Q: What chemical problem does this site pose for a binder?

A: The target, a lipocalin-like domain-containing protein from Hymenobacter, mixes aromatic and aliphatic side chains with charged and polar ones across its strands and loops. A binder has to cover the greasy patches without leaving buried polar groups short of partners. Nothing here comes from an assay: the structures and all effects on binding are a model's predictions.

Q: These are the starting sequences, and every substitution is made in the 81-residue minibinder.

Target: MPRFLSLLLLSLTLLTAACKKEESKPKPSIEGRWTLKELVDYEYDAEGKLLTQKSDSSPAALYFYTVISKDSILFYDVKDNSPLGGDKLTYLSSDTFTYSSVTVVVKELTDHKLVLRYPSRNRTAGRPYHEFEDVYSR

Starting binder: MKFKDGLVLEVSEDETRVWVYDNGDFEFIADIERYDNFILATLKDVETGEEYLIKFPKGVSLEKILINIADKVRAIKKAQQ

The predicted pose of the binder on its target:
């Protein structure tokens, strides 16, 4: 019995280790400080066809940084770290939250990149509308 | 708002439009749009028609907006040299 039992126990241990390896890898956290790198403005016609796409990644577009916590989003001036405002975050799902009554979608989240996509408010039926993306790094 | 380097930013009464003068020359115009969760200033070079985007968190003061528009204009003009 001794050698056969030892091989069974070793095999079981190897199977358990393999299963744990894939499931234990941590996921990136949205929380922390994020530096603004690019702003994107998407304009659509009333039927949802893309009309124009404008972006700005020039140095002066980077005037604030964002600090995200579990229940808040805060903004600070990069020049003097003065507070620029903020609001409560309310998560609807793992990749969707509300900020000032606007639904924001997390389009991309890695250890070093965050892309937030959100609509403009005050959309008028039958007219063009905008959606925006904020591109952050850390 | 007048800056020591000769930039002058004049603002419409409803605070939605900014005319930018550099030592008396009208060079840029900005439109300020206030959404529920942010403020967008779209800055346009009046000669080239080139547009630039400046986004502000909700609640940023007009004074901070104007200071940052001026900084953007300075960066644009420096890049053109």
């Amino acid at each position: 019995m001794p050698r056969f039992l030892s091989l069974l126990l070793l095999s079981l241990t190897l199977l358990t280790a393999a299963c744990k390896k894939e499931e234990s890898k941590p996921k990136p956290s949205i929380e922390g400080r994020w530096t603004l790198k690019e702003l994107v403005d998407y304009e659509y016609d009333a039927e949802g066809k893309l009309l124009t796409q404008k972006s700005d990644s020039s140095p002066a577009a980077l005037y604030f940084y964002t600090v995200i916590s579990k229940d808040s989003i805060l903004f600070y001036d990069v020049k003097d770290n003065s507070p620029l405002g903020g609001d409560k975050l309310t998560y609807l799902s793992s990749d969707t939250f509300t900020y000032s009554s606007v639904t924001v979608v997390v389009k991309e989240l890695t250890d070093h990149k965050l892309v937030l996509r959100y609509p403009s408010r005050n959309r008028t039926a039958g007219r063009p509308y905008h959606e925006f993306e904020d591109v952050y790094s850390r | 708002m007048k800056f020591k380097d000769g930039l002058v930013l004049e603002v419409s009464e409803d605070e939605t439009r900014v005319w930018v003068y550099d030592n008396g020359d009208f060079e840029f115009i900005a439109d300020i749009e206030r959404y529920d969760n942010f403020i967008l200033a779209t800055l346009k070079d009046v000669e080239t028609g080139e547009e630039y985007l400046i986004k502000f968190p909700k609640g940023v003061s007009l004074e901070k907006i104007l200071i940052n528009i001026a900084d953007k204009v300075r960066a644009i003009k420096k890049a053109q040299q």

What does phenylalanine in place of Leu53 do?

A: It is predicted to improve binding, and this design becomes the current lead. On its binder strand, leucine lies against the target's Lys54 and Asp56. The ring also reaches Leu39, Asp41, Ser55 and Phe132, and that wider coverage probably outweighs the loss of a backbone hydrogen bond to Asp56.

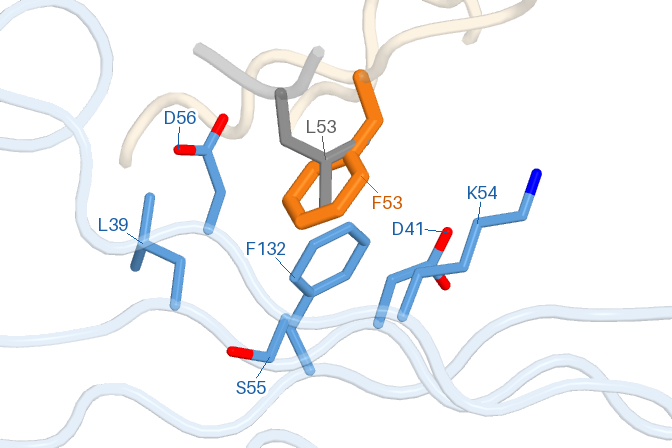
Phenylalanine in place of Leu53, with the old side chain gray, the new one orange, and target residues including Leu39, Asp56 and Phe132 blue. The close-ups each come from a single predicted structure, whose polar contacts are dashed; some don't hold up in repeat predictions, and the text doesn't count them.

Q: What about threonine in place of Tyr35?

A: This is predicted to impair binding greatly, so tyrosine stays. The strand residue trades contact with the target's His130 for Arg121, and its binder neighbors Asp36 and Asn37 lose contacts too. A large side chain may help seat this whole stretch.

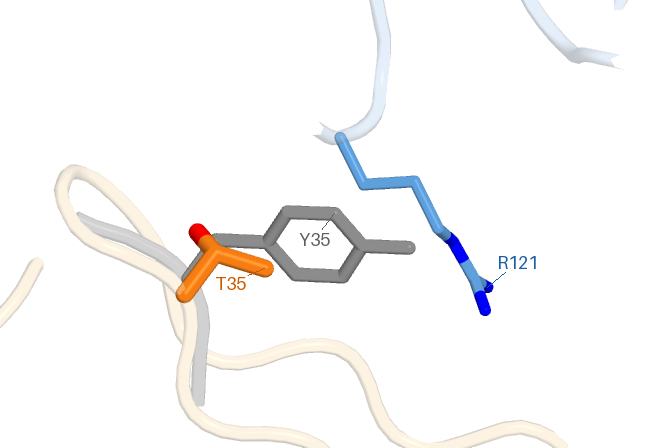
Threonine in place of Tyr35 near the target's Arg121, with the old binder laid onto the new pose.

Q: And asparagine in place of Lys64, on the binder's helix?

A: The design is predicted to diminish binding and is set aside. Lysine forms salt bridges with the target's Asp77 and Asp80 and a hydrogen bond to Ser82, while the shorter, neutral asparagine keeps only the contact with Leu84. Losing those pairings may contribute, though the binder's Phe53 also gives up some packing.

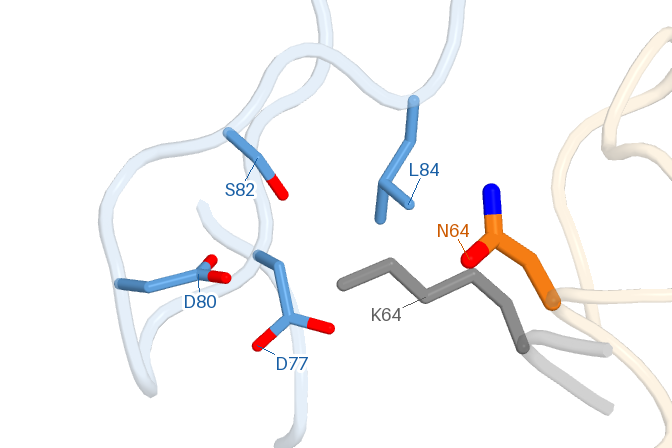
Asparagine in place of Lys64, with the target's Asp77, Asp80, Ser82 and Leu84.

Q: How does leucine in place of Lys55 fare?

A: It is predicted to impair binding, so the lead is unchanged. Leucine preserves this strand position's packing against the target's Leu39, Tyr118 and Phe132, and its backbone hydrogen bond to Tyr63. It cannot make the salt bridge with Asp134, which suggests that lysine's charged tip matters alongside its hydrocarbon stem.

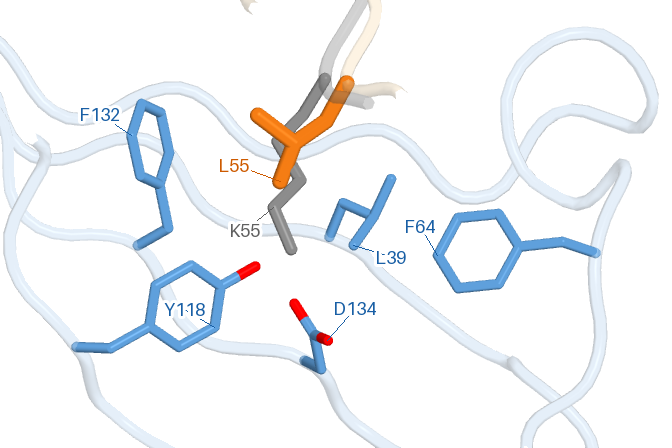
Leucine in place of Lys55, with the target's Leu39, Tyr118, Phe132 and Asp134.

Q: What follows from glutamate in place of Ala75?

A: This substitution is predicted to boost binding greatly and enters the current lead. From the binder's helix, alanine only grazes the target's Ala60. Glutamate rests against it and hydrogen bonds to its backbone and to Ser58. The longer side chain apparently reaches polar partners that a methyl group leaves unused.

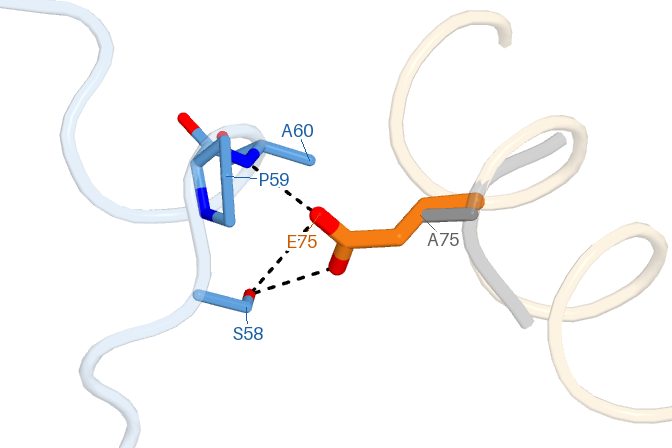
Glutamate in place of Ala75, with the target's Ser58, Pro59 and Ala60.

Q: And phenylalanine in place of Leu40?

A: It is predicted to diminish binding sharply and is dropped. Leucine, on a binder strand, sits against the target's His130 and Phe132. The ring keeps Phe132 but exchanges His130 for Arg121, while the binder's Asp36 and Asn37 lose hydrogen bonds. The extra bulk may push these neighbors out of position.

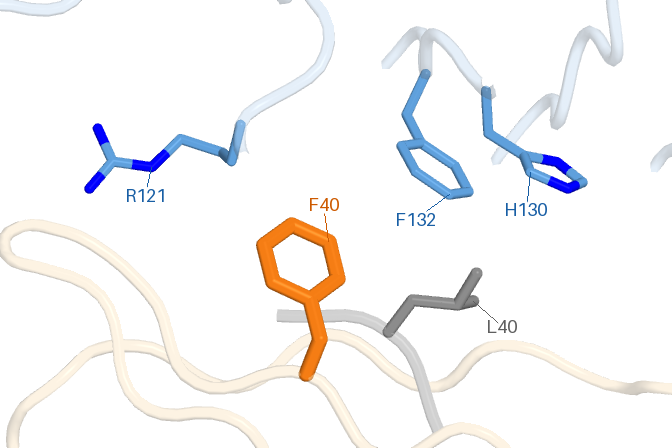
Phenylalanine in place of Leu40, with the target's Arg121, His130 and Phe132.

Q: What happens with leucine in place of Phe38, isoleucine in place of Val60 and valine in place of Asn68?

A: Together they are predicted to improve binding, and all three join the current lead. Strand residue Leu38 keeps the target's Tyr118 and Phe132 but lets go of His130 and Glu131. In a binder loop, Ile60 meets the target's Leu84 as valine does. On the helix, Val68 stays against the target's Tyr63 but loses a hydrogen bond to Lys79. Aliphatic side chains plausibly suit these nonpolar partners, but no substitution can be credited individually.

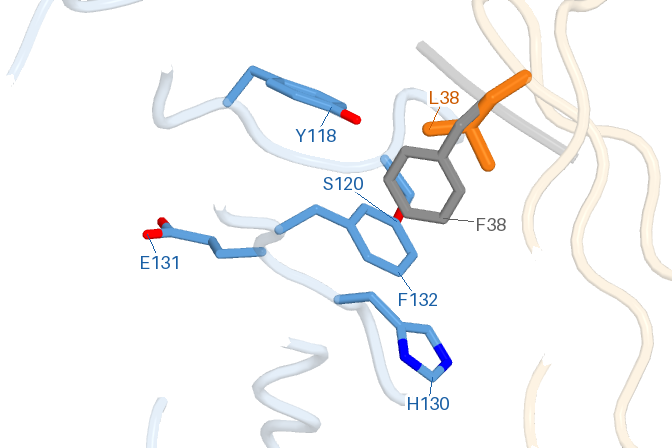
Leucine in place of Phe38, with the target's Tyr118, His130, Glu131 and Phe132.

Q: What about leucine in place of Lys72?

A: The change is predicted to impair binding severely, so lysine remains. From the helix, lysine makes a salt bridge with the target's Asp56 and a hydrogen bond to Ser58, and lies against Ala60. Leucine retains only Ala60, so the missing polar bonds are the likely cost.

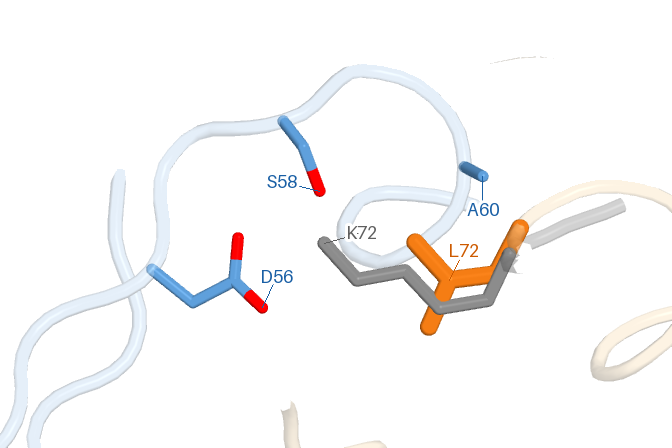
Leucine in place of Lys72, with the target's Asp56, Ser58 and Ala60.

Q: And arginine in place of Asp36, in a binder loop?

A: This design is predicted to diminish binding greatly and is not kept. Aspartate nestles against the target's Arg121, with a hydrogen bond between their backbones. Arginine loses both interactions and touches Val102 instead, perhaps because it is long and shares the positive charge of Arg121.

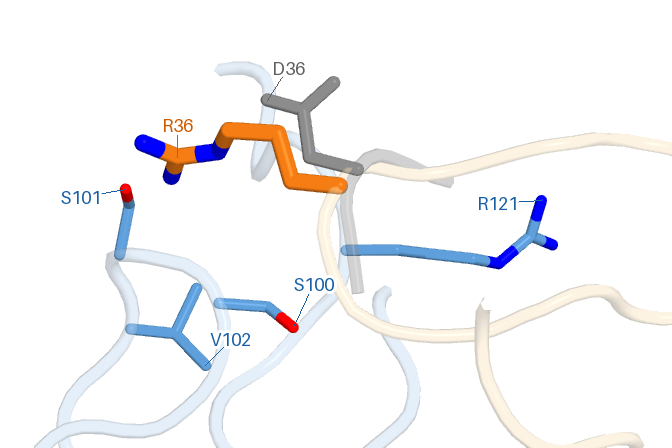
Arginine in place of Asp36, with the target's Val102 and Arg121.

Q: How does serine in place of Tyr35 compare with the current lead?

A: It is predicted to impair binding, and tyrosine stays. The ring now spans the target's Ser120, Arg121 and Asn122, whereas serine reaches only Arg121. As with threonine, the binder's Asp36 and Asn37 lose contacts, so a hydroxyl on a small side chain seems a poor replacement.

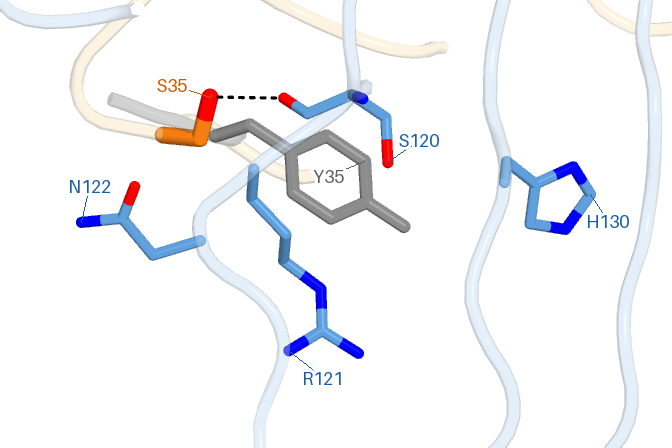
Serine in place of Tyr35, with the target's Ser120, Arg121 and Asn122.

Q: What does alanine in place of Lys72 do?

A: Alanine is predicted to diminish binding steeply, leaving the lead as it is. Like leucine, it keeps the target's Ala60 and forfeits the bonds to Asp56 and Ser58. Two nonpolar residues of different sizes behave alike, which points to the lost amino group as the cause.

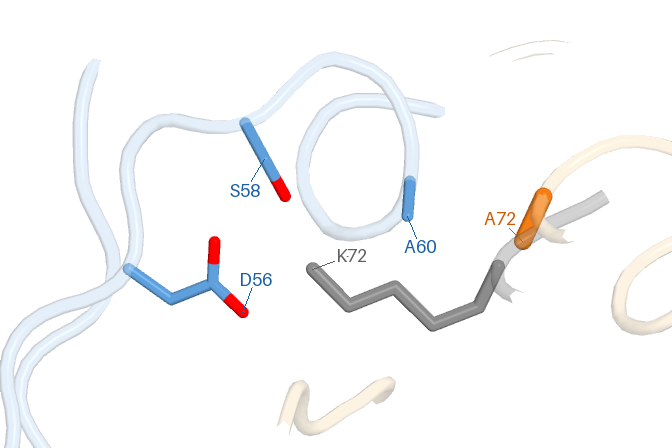
Alanine in place of Lys72, with the target's Asp56, Ser58 and Ala60.

Q: What of phenylalanine in place of Tyr35, tyrosine in place of Asp36 and phenylalanine in place of Leu38?

A: The combination is predicted to impair binding greatly and is discarded. The binder's Phe35 loses the target's Ser120, its Tyr36 leaves Arg121 and only brushes Ser100 and Val102, and its Phe38 holds Tyr118 without Phe132. The binder's Asn37 also loses hydrogen bonds to the target's backbone. The stretch may be unseated, though the responsible substitution is unclear.

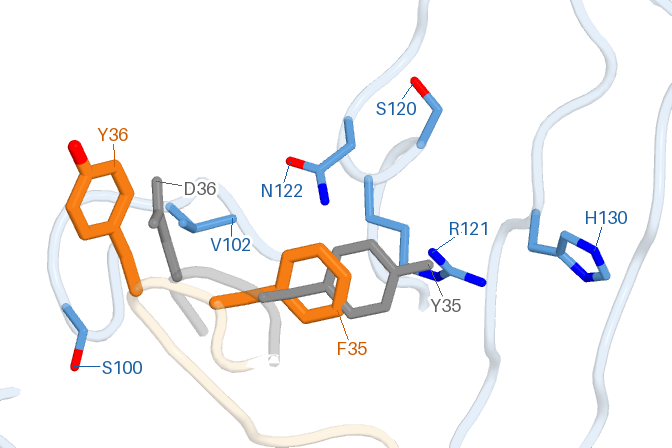
Phenylalanine in place of Tyr35 and tyrosine in place of Asp36, with the target's Ser100, Val102, Ser120 and Arg121.

Q: And tyrosine in place of Asn37, glutamate in place of Leu38 and histidine in place of Lys55?

A: This set is predicted to diminish binding, so none is carried forward. Strand residue Tyr37 gains packing against the target's Tyr99 and Tyr118 but loses a hydrogen bond to the backbone of Arg121. The binder's Glu38 abandons the target's Tyr118 and Phe132 for a salt bridge with Arg121, and its His55 loses Tyr118 and Asp134. The new contacts apparently do not repay the combined losses.

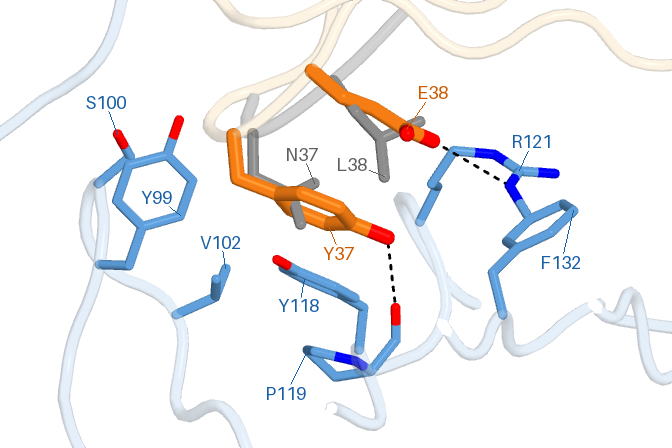
Tyrosine in place of Asn37 and glutamate in place of Leu38, with the target's Tyr99, Tyr118, Arg121 and Phe132.

Q: What about valine in place of Ile54, histidine in place of Lys55 and lysine in place of Glu75?

A: These are predicted to impair binding, and the lead stands. Strand residue Val54 meets the target's Tyr63 more fully than isoleucine does. The binder's His55 reaches the target's Asp134 with a hydrogen bond rather than a salt bridge, and its Lys75 lacks glutamate's hydrogen bonds to Ser58 and Ala60. Either polar change could be responsible.

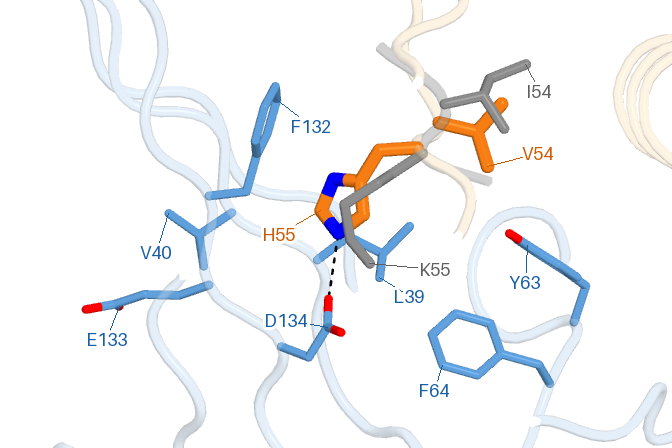
Histidine in place of Lys55 and valine in place of Ile54, with the target's Tyr63, Phe132 and Asp134.

Q: And leucine in place of Tyr35, serine in place of Glu51 and tryptophan in place of Lys55?

A: The design is predicted to diminish binding and is passed over. The binder's Leu35 finds no lasting partner, and strand residue Ser51 loses a backbone hydrogen bond to the target's Lys54. Tryptophan spreads over the target's Leu39, Val40, Asp41 and Phe132 but gives up Tyr118 and Asp134. This fits the earlier results at binder positions 35 and 55 without isolating either.

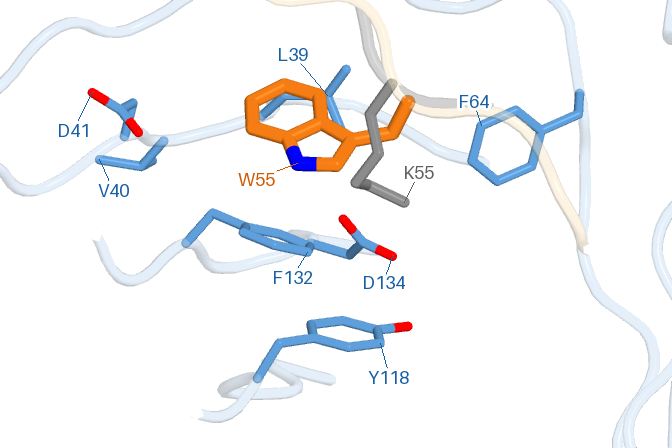
Tryptophan in place of Lys55, with the target's Leu39, Val40, Asp41, Phe132 and Asp134.

Q: What does arginine in place of Glu33 do?

A: It is predicted to impair binding, so glutamate is retained. This strand residue scarcely meets the target's His130, and arginine makes no persistent contact. The binder's Tyr35 and Asn37 lose some interactions, but the contacts at position 33 itself do not explain the result.

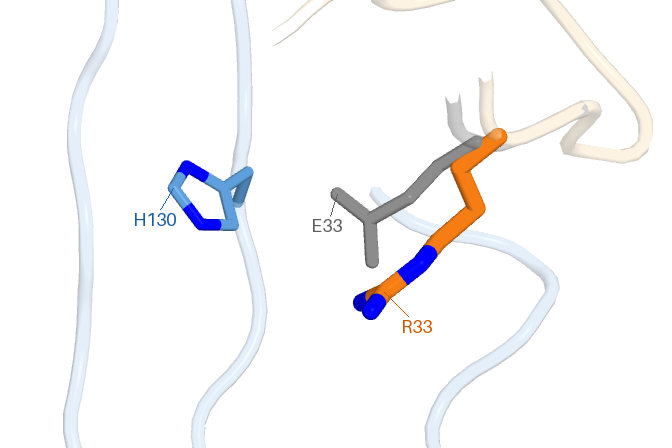
Arginine in place of Glu33, with the target's His130.

Q: How about isoleucine in place of Glu33, serine in place of Phe56 and valine in place of Lys64?

A: Binding is predicted to stay about the same, and the current lead is kept. The binder's Ile33 has no stable contact, and strand residue Ser56 hydrogen bonds to the target's Tyr63 where phenylalanine packs against it. Valine gives up lysine's links to the target's Asp77, Asp80, Ser82 and Leu84. The other substitutions may compensate, or those salt bridges may matter less than the asparagine design suggests.

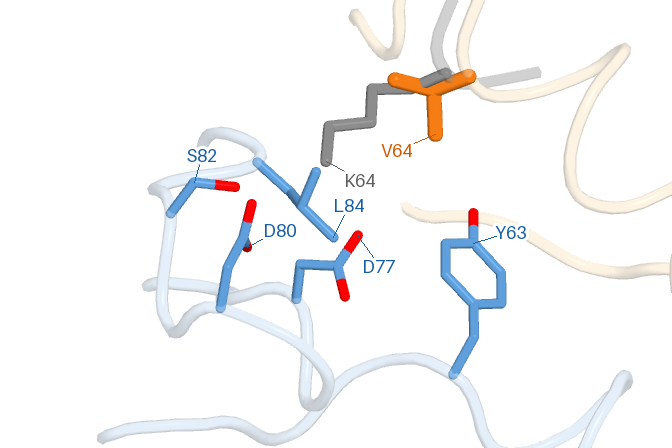
Valine in place of Lys64, with the target's Tyr63, Asp77, Asp80, Ser82 and Leu84.

Q: And asparagine in place of Pro57?

A: This is predicted to diminish binding, so proline stays. In its binder loop, proline rests on the target's Phe75 and Leu84. Asparagine keeps Phe75 and gains Phe64 and a backbone hydrogen bond to Tyr63, but both it and the binder's Ile60 lose Leu84. A rigid, nonpolar ring probably suits this greasy patch better.

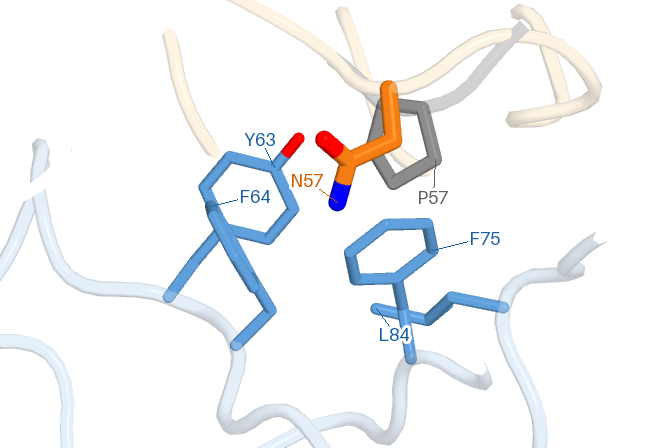
Asparagine in place of Pro57, with the target's Tyr63, Phe64, Phe75 and Leu84.

Q: Which design is best overall?

A: The one carrying Leu38, Phe53, Ile60, Val68 and Glu75. It is predicted to improve binding greatly over the start, and its modelled interface is confident.

Final binder: MKFKDGLVLEVSEDETRVWVYDNGDFEFIADIERYDNLILATLKDVETGEEYFIKFPKGISLEKILIVIADKVREIKKAQQ

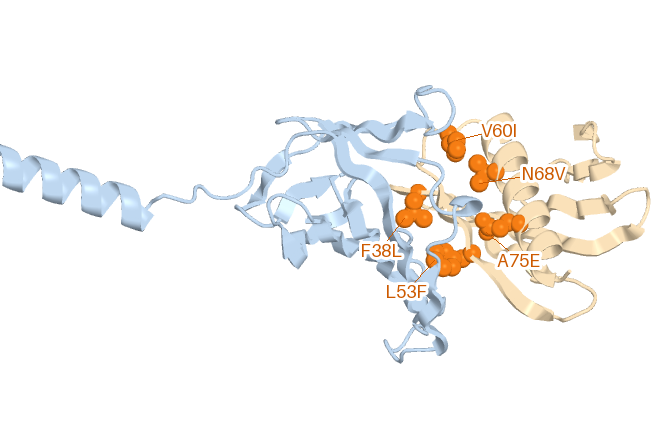
The whole final complex, with the target pale blue, the binder pale orange and the side chains that differ from the start as orange spheres.

Q: What does this target want from a binder?

A: The predictions favor nonpolar packing combined with well-placed polar groups. On the binder's strands, that means an aromatic ring at 53, leucine at 40, and a lysine at 55 that lies along the target's Phe132 and pairs with Asp134. The binder's Tyr35 and Asp36 suit the target loop around Arg121, and its Pro57 suits the target's Phe75 and Leu84.

On the binder's helix, Lys72 and Glu75 are favored for their bonds to the target's stretch from Asp56 to Ala60. The case for binder Lys64 is less firm, and the aliphatic residues at 38, 60 and 68 are supported only as a group.

The predictions argue against small side chains at binder position 35, arginine at 33 or 36, phenylalanine at 40, asparagine at 57 or 64, and above all against nonpolar replacements for the lysine at 72 or, to a lesser degree, 55.